A binder for this site on the Gene 61 protein of a Mycobacterium phage faced a problem of mixed chemistry. The largely helical surface presented tryptophan, methionine, leucine and phenylalanine side chains among aspartates, glutamate and arginines, so covering its nonpolar parts also meant accommodating charges of both signs. The binder was a nanobody, and each mutant was compared with the best design then available, termed the baseline. Nothing was assayed, and all structures and effects on binding were model predictions.

The target sequence was: MRRVLITGSRVWKDRTTVWDALADELHRSPYGLVVVHGGARGADDIADRWAWGMRQEGFNVTPELHRADWEWHGKKAGVLRNIEMVRAGADVCLAFPLGRSVGTRHCMREAQKAGIPVINFGDKP

The starting nanobody sequence was: QVQLQESGGGLVQAGGSLRLSCTTSGRTSSIIAISWFRQAPGEEREFVGAIRWFNGITDYADSVKGRFTISRDNAKNTFYLQMNSLKTEDTAVYYCAAKVLSFDNPGETYYYWGQGTQVTVSS

Computed backbone of the complex, before any changes:
């Protein structure tokens, strides 16, 4: 199954852009889609809602959640979660950064280092 | 927003055939199915059948199974309802509708509707 890594701003509000990008990936995948995300607000939540909606309508779409463990790892939790998601593997990374978006851009860099293509739908560096 | 435009309605004798068309335009990324409904005078709107947007799986109401077929022309975002072995009971206004995902209520869906096209089956 095609694995799509989502990373983006916690204040991303443009549902249309996220859903368009995911729909395009589903068109490319004859066997279905795994939507990999960190469970944050914003882009992650928008992607999660799309994945759940598609799944409830009988499409082969599976959300894969990688929560950061803030209690155990504190300030490093987001970075470690990003590394974990990239290590789990993906066929493409869809990125939705706004402004600095330090965590999002960190995930984009980790994906790029791992040879995962990154498509940036948000602010440029 | 998605827009839907039906065509192909008309008068046909019982036992005959008719093909309806539905062309979709606008934003289609939230569409999960194209559905056909019908409504006879004084009656509630009735599901006829649907085709899923991404995988083409069809579903039909029992009253039309084996007589009606839904298909898609992927090149033009046009959907067809082929109606065979028509009966006077099939007389209705036929609506094309786009089933779309609701963002605000996960798992909920709603419809965008076309204007409807009249199908009249005479004995």
């Amino acid at each position: 199954m095609r694995r799509v890594l989502i990373t983006g701003s916690r204040v991303w509000k443009d549902r249309t852009t996220v859903w368009d990008a995911l729909a395009d990936e589903l068109h490319r995948s004859p066997y279905g889609l795994v939507v990999v995300h960190g469970g944050a607000r914003g882009a992650d939540d928008i992607a999660d809602r799309w994945a759940w909606g598609m799944r409830q309508e009988g499409f082969n779409v599976t959300p894969e959640l990688h929560r950061a463990d803030w209690e155990w790892h504190g300030k490093k939790a987001g970075v470690l979660r990003n590394i974990e998601m990239v290590r789990a593997g993906a066929d493409v990374c869809l990125a939705f950064p706004l402004g600095r978006s330090v965590g999002t851009r960190h995930c984009m860099r980790e994906a790029q280092k791992a040879g995962i293509p990154v498509i940036n739908f948000g602010d440029k560096p | 927003q998605v827009q839907l435009q039906e065509s192909g309605g008309g008068l046909v004798q019982a036992g005959g055939s008719l093909r309806l068309s539905c062309t979709t335009s606008g934003r289609t990324s939230s569409i999960i199915a194209i559905s056909w409904f019908r409504q006879a005078p004084g009656e509630e709107r009735e599901f006829v059948g649907a085709i899923r947007w991404f995988n083409g799986i069809t579903d039909y109401a029992d009253s039309v199974k084996g007589r009606f077929t839904i298909s898609r022309d992927n090149a033009k975002n046009t959907f067809y309802l082929q109606m065979n072995s028509l009966k006077t009971e099939d007389t209705a206004v036929y609506y094309c509708a786009a089933k779309v995902l609701s963002f605000d209520n996960p798992g909920e869906t709603y419809y965008y509707w076309g204007q409807g096209t009249q199908v009249t089956v005479s004995s």

Residues were numbered sequentially along each chain, not by an antibody scheme. In the nanobody's CDR1, Arg27 lay against target Thr16 and formed a salt bridge with Asp20, to which nanobody Ser29 was hydrogen-bonded. Ser30 rested on target Trp19, and Ile32 on target Met54, Glu57 and Phe59. In CDR2, Arg52 bonded to the backbone of target Glu57, while Phe54 covered target Ala23, Leu26, His27, Met54 and Phe59. In CDR3, Leu101 met target Trp19, Gly53 and Met54, and Phe103 sat among target Arg15, Trp19, Ile46 and Arg49, with a backbone hydrogen bond to Arg49. Lys99 and Asp104 of the same loop formed salt bridges with target Glu57 and Arg15, respectively.

The mutant Ser30Tyr + Lys99Arg + Phe103Pro was probably a poorer predicted binder than the starting design. It could not be placed reliably on the target, leaving its contacts unknown. Proline removed both the aromatic ring and the backbone NH at position 103, and tyrosine added bulk beside target Trp19. Either could have been costly, as could reshaping the cation paired with target Glu57, but the effects were not separable.

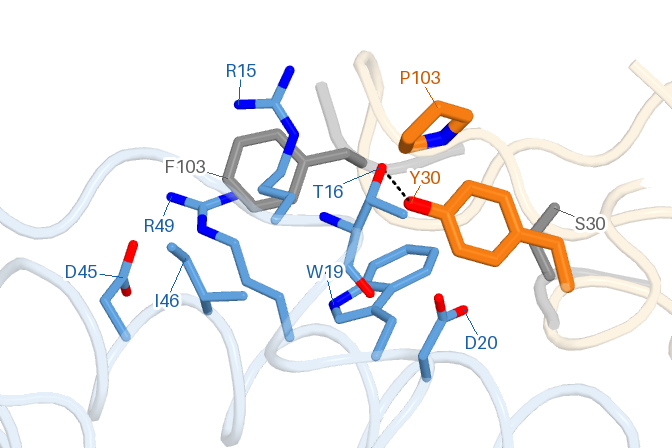
Phe103Pro and Ser30Tyr near target Arg15, Trp19, Asp20 and Arg49, with old side chains in gray, new ones in orange and target residues in blue. The close-ups each come from a single predicted structure, whose polar contacts are dashed; the text goes by what most predictions agree on, which may be fewer bonds.

Trp53Leu, alone in CDR2, produced a large predicted gain and became the baseline. The tryptophan had only grazed target His27, and the leucine made similarly marginal contact with target Phe59, while nanobody Ser30 lost its packing against target Trp19. These contacts did not explain the gain. One possibility was that a smaller side chain let the loop, including the neighbouring Phe54, settle more easily.

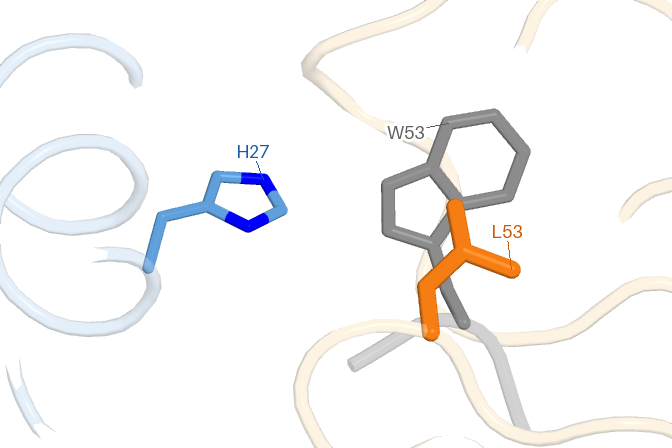
Trp53Leu beside target His27.

Ile34Val + Lys99Thr + Leu101Phe, built on the Leu53 baseline, was predicted to be strongly deleterious. No dependable pose emerged. Ile34 had made no stable target contact, but threonine at 99 could not preserve the salt bridge to target Glu57, and phenylalanine at 101 may have been too large for the space between target Trp19, Gly53 and Met54.

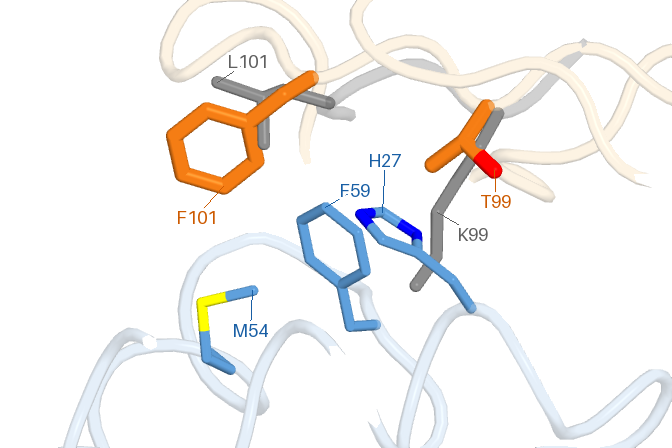
Leu101Phe and Lys99Thr with target His27, Met54 and Phe59, the old binder superposed on the new pose.

Ile32Leu + Phe54Gln + Leu101Ile brought a large predicted loss. All three original residues had converged on target Met54, and the mutant's position on the target was uncertain. Replacing the broadly engaged Phe54 ring with a polar amide was the most drastic chemical change, although the altered branching at 32 and 101 could also have spoiled the fit.

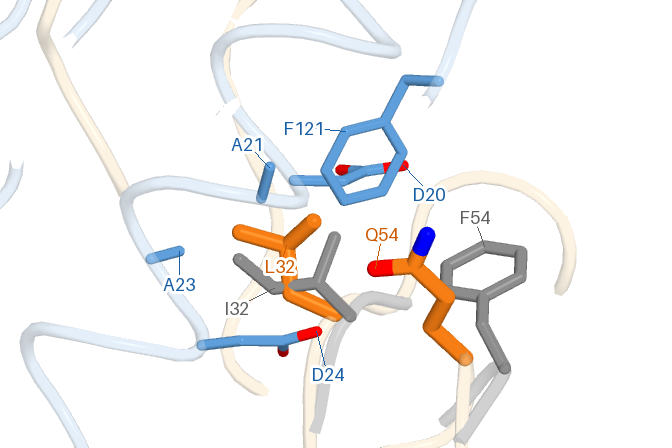
Phe54Gln and Ile32Leu with target Asp20, Ala23, Asp24 and Phe121, the old binder overlaid on the new pose.

The single substitution Phe103Tyr was predicted to be neutral and was not retained. In the baseline model, Phe103 packed only against target Arg15 and Trp19, whereas tyrosine also reached Ile46 and Arg49 and made the backbone hydrogen bond to Arg49. Nanobody Ser30 and Arg52 gained packing with target Trp19 and Gly58, respectively, while Arg27 lost its contact with target Thr16. The site thus appeared to have room for a hydroxyl without rewarding it.

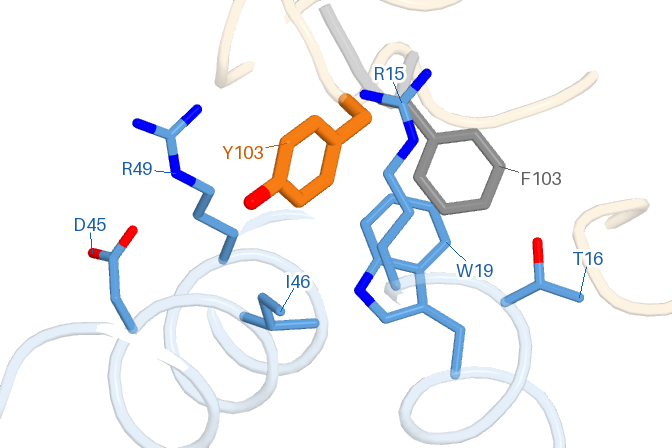
Phe103Tyr among target Arg15, Trp19, Asp45, Ile46 and Arg49.

Ser29Leu + Phe103Trp + Thr109Arg was predicted to be harmless but no better, so the baseline stood. Leu29 exchanged the hydrogen bond to target Asp20 for packing against Asp20 and Asp24, and Trp103 engaged the same target residues as tyrosine had. Arg109, despite its complementary charge, failed to keep the threonine's contact with target Glu57, and the salt bridge from nanobody Asp104 to target Arg15 disappeared. Gains and losses may have cancelled, but a larger aromatic at 103 seemed acceptable.

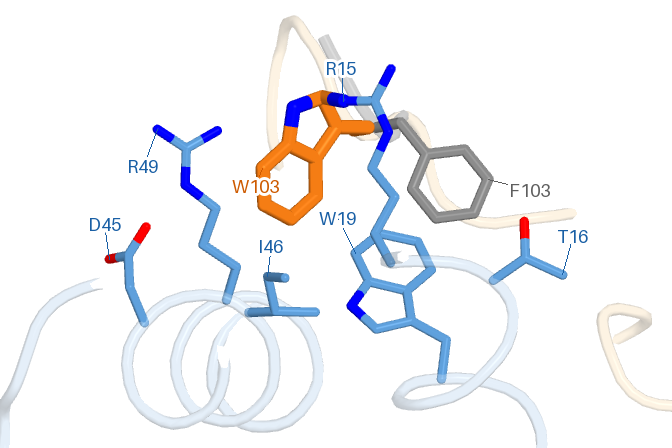
Phe103Trp with target Arg15, Trp19, Ile46 and Arg49.

With Ser29Tyr + Ile32Arg + Leu53Met, the modelled interface deteriorated sharply, and no trustworthy arrangement remained. Arginine put a long, charged side chain where isoleucine had covered target Met54 and Phe59, a plausible penalty even with Glu57 nearby. Loss of the small serine that bonded to target Asp20, or of the leucine at 53, could also have contributed.

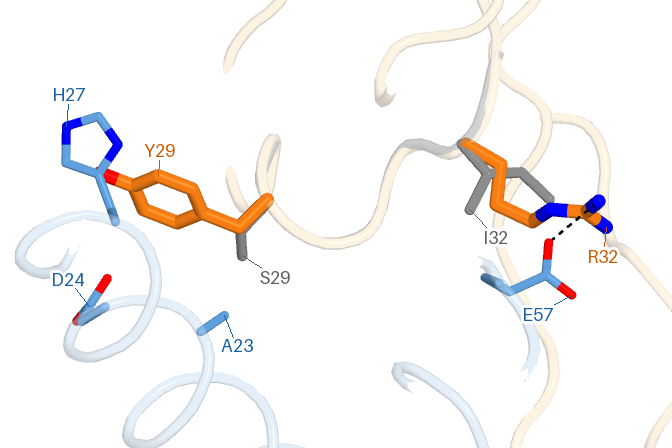
Ser29Tyr and Ile32Arg with target Ala23, Asp24, His27 and Glu57, the old binder superposed on the new pose.

Leu53Trp + Phe103Leu + Tyr111Asp was a much poorer predicted binder. Its contacts could not be assigned with confidence. It reversed the favourable change at 53, removed the aromatic ring facing target Arg15 and Trp19, and introduced a charge at a position with no consistent target contact. Since the reversal alone might have accounted for the loss, the mutant said little about leucine at 103.

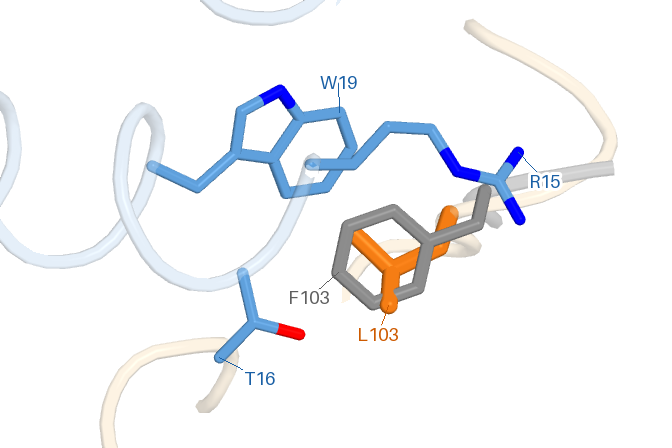
Phe103Leu beside target Arg15, Thr16 and Trp19.

Leu53Trp + Val100Thr + Asn105Asp was predicted to be very harmful. Trp53 nevertheless formed a hydrogen bond to target His27, and nanobody Ser29 and Ser30 gained packing against target Trp19. Positions 100 and 105 had no persistent contact before or after. The contacts therefore offered no explanation, but the result agreed with the earlier preference for leucine over tryptophan at 53, without excluding an effect on the shape of CDR3.

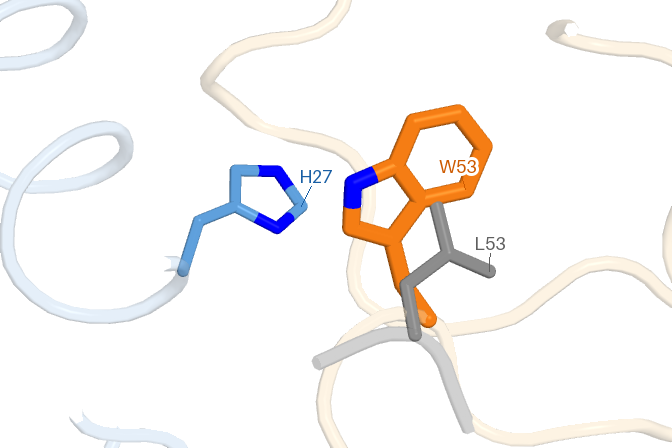
Leu53Trp next to target His27.

Arg27Val + Ile32Val + Ser102Val gave a large predicted loss, with no well-defined binding mode. Valine at 27 could not reproduce the arginine's salt bridge to target Asp20. The other substitutions shortened a side chain lying on target Met54 and placed a branched one where serine had skimmed target Trp19. The loss could not be traced to any one of them.

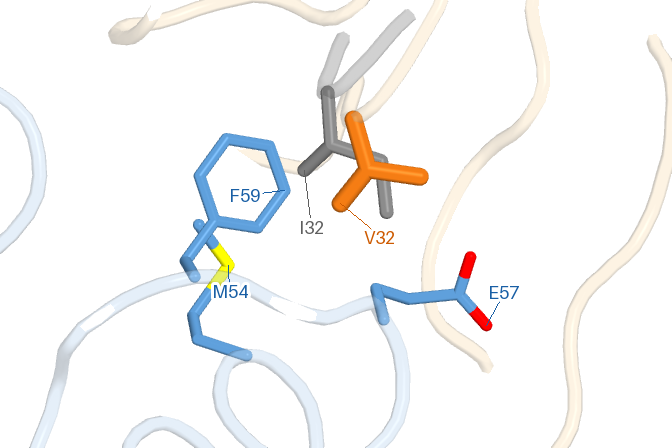
Ile32Val with target Met54, Glu57 and Phe59.

Phe103Glu was predicted to be severely deleterious on its own. A carboxylate might have seemed a natural partner for target Arg15 and Arg49, yet the nanobody no longer adopted a reliable pose. This suggested that the arginines, together with target Trp19, served mainly as packing surfaces for a ring, and that a glutamate there could not repay the cost of shedding its water.

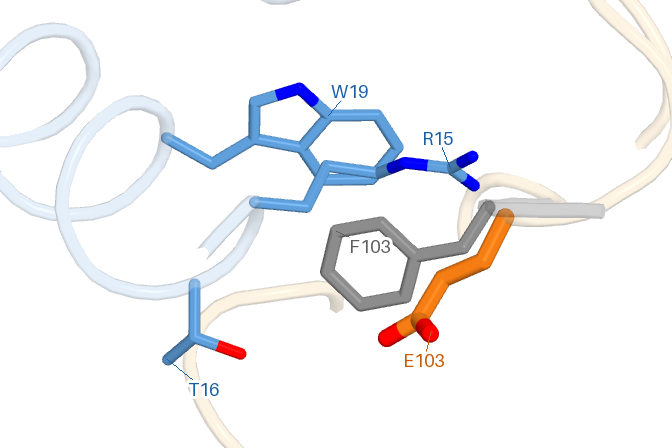
Phe103Glu near target Arg15, Thr16 and Trp19.

Arg52Lys was predicted to be beneficial and joined Leu53 in the baseline. In the preceding baseline, arginine had hydrogen-bonded to the backbones of target Glu57 and Gly58 and leaned on Phe59. Lysine kept the Glu57 bond and the Phe59 packing but gave up the bond to Gly58. The contacts alone did not account for the improvement, although a more compact cationic group may have fitted this helix end better.

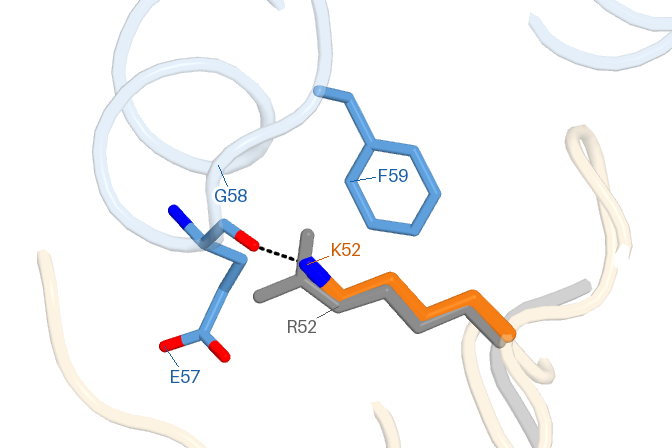
Arg52Lys alongside target Glu57, Gly58 and Phe59.

Ser30Gly + Ile32Val + Phe103Tyr left predicted binding essentially unchanged and was set aside. Phe103 in the Lys52 baseline already reached target Arg15, Trp19, Ile46 and Arg49, and tyrosine preserved these contacts while adding a hydrogen bond to target Asp45. Gly30 brushed target Trp19. Perhaps offsetting this, Val32 no longer reached target Met54, and nanobody Arg27 traded its packing on target Thr16 and its salt bridge with Asp20 for a hydrogen bond to Thr16.

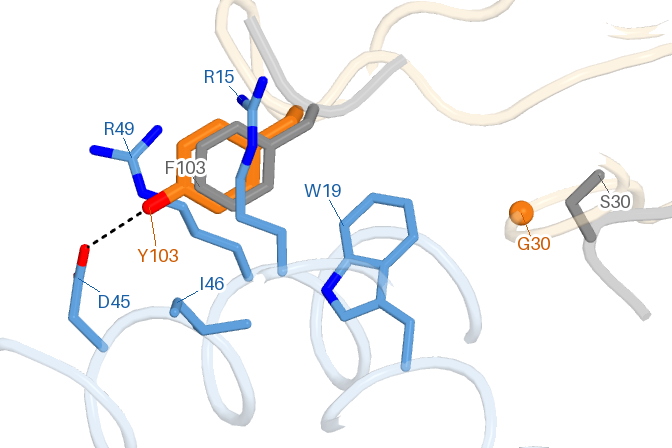
Phe103Tyr and Ser30Gly with target Arg15, Trp19, Asp45 and Arg49.

Ser30Gly + Ile31Val + Phe103Tyr was predicted to be helpful and was adopted. Gly30 again made slight contact with target Trp19, Tyr103 retained the phenylalanine's interactions, and position 31 had no lasting target contact with either side chain. This mutant differed from the previous one only in which isoleucine became valine, so shortening 31 was preferable to shortening 32, plausibly because Ile32 stayed against target Met54. The gain over the baseline was not evident from the contacts and could not be credited to one substitution.

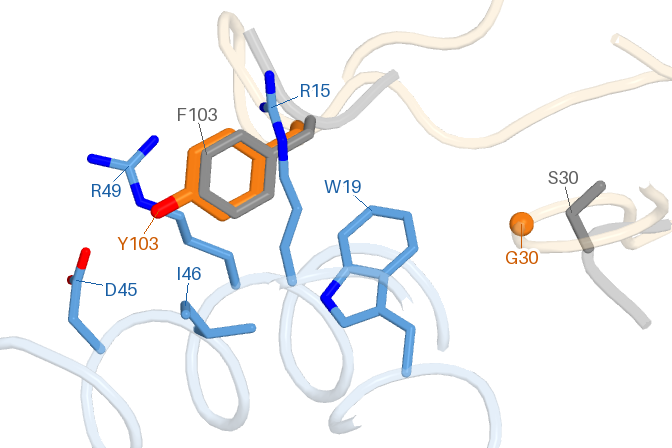
Phe103Tyr and Ser30Gly shown against target Arg15, Trp19, Ile46 and Arg49.

The best design overall thus carried Ser30Gly + Ile31Val + Arg52Lys + Trp53Leu + Phe103Tyr. It was a far better predicted binder than the starting nanobody, and its interface was modelled with confidence.

Its sequence was: QVQLQESGGGLVQAGGSLRLSCTTSGRTSGVIAISWFRQAPGEEREFVGAIKLFNGITDYADSVKGRFTISRDNAKNTFYLQMNSLKTEDTAVYYCAAKVLSYDNPGETYYYWGQGTQVTVSS

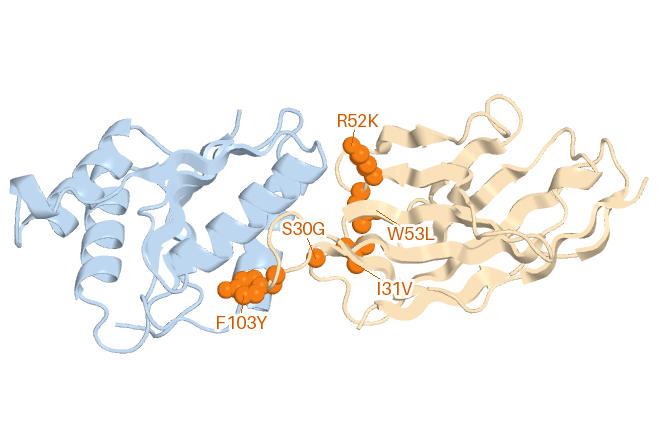
The whole final complex, with the target in pale blue, the nanobody in pale orange and side chains that differ from the start as orange spheres.

Taken together, the predictions favoured a nonpolar centre in which nanobody Ile32, Phe54 and Leu101 surrounded target Met54 and extended to Phe59 and Trp19. Beside it, they favoured an aromatic residue at 103 against target Arg15, Trp19, Ile46 and Arg49, with phenylalanine and tyrosine comparable and tryptophan apparently tolerated. The best design kept polar partners around this centre: Ser29 for target Asp20, Lys99 for target Glu57 and Asp104 for target Arg15. The clearest individual gains lay in CDR2, where leucine was preferred to tryptophan at 53 and lysine to arginine at 52.

The predictions argued most directly against glutamate at 103 and tryptophan at 53. Polar or charged residues at 32 and 54, added bulk at 101 and loss of the positive charge at 99 also appeared unfavourable, although each was examined only alongside other substitutions. Additional contacts did not in themselves make a better predicted binder, and the favoured designs were those that preserved the nonpolar centre while carrying smaller side chains around it.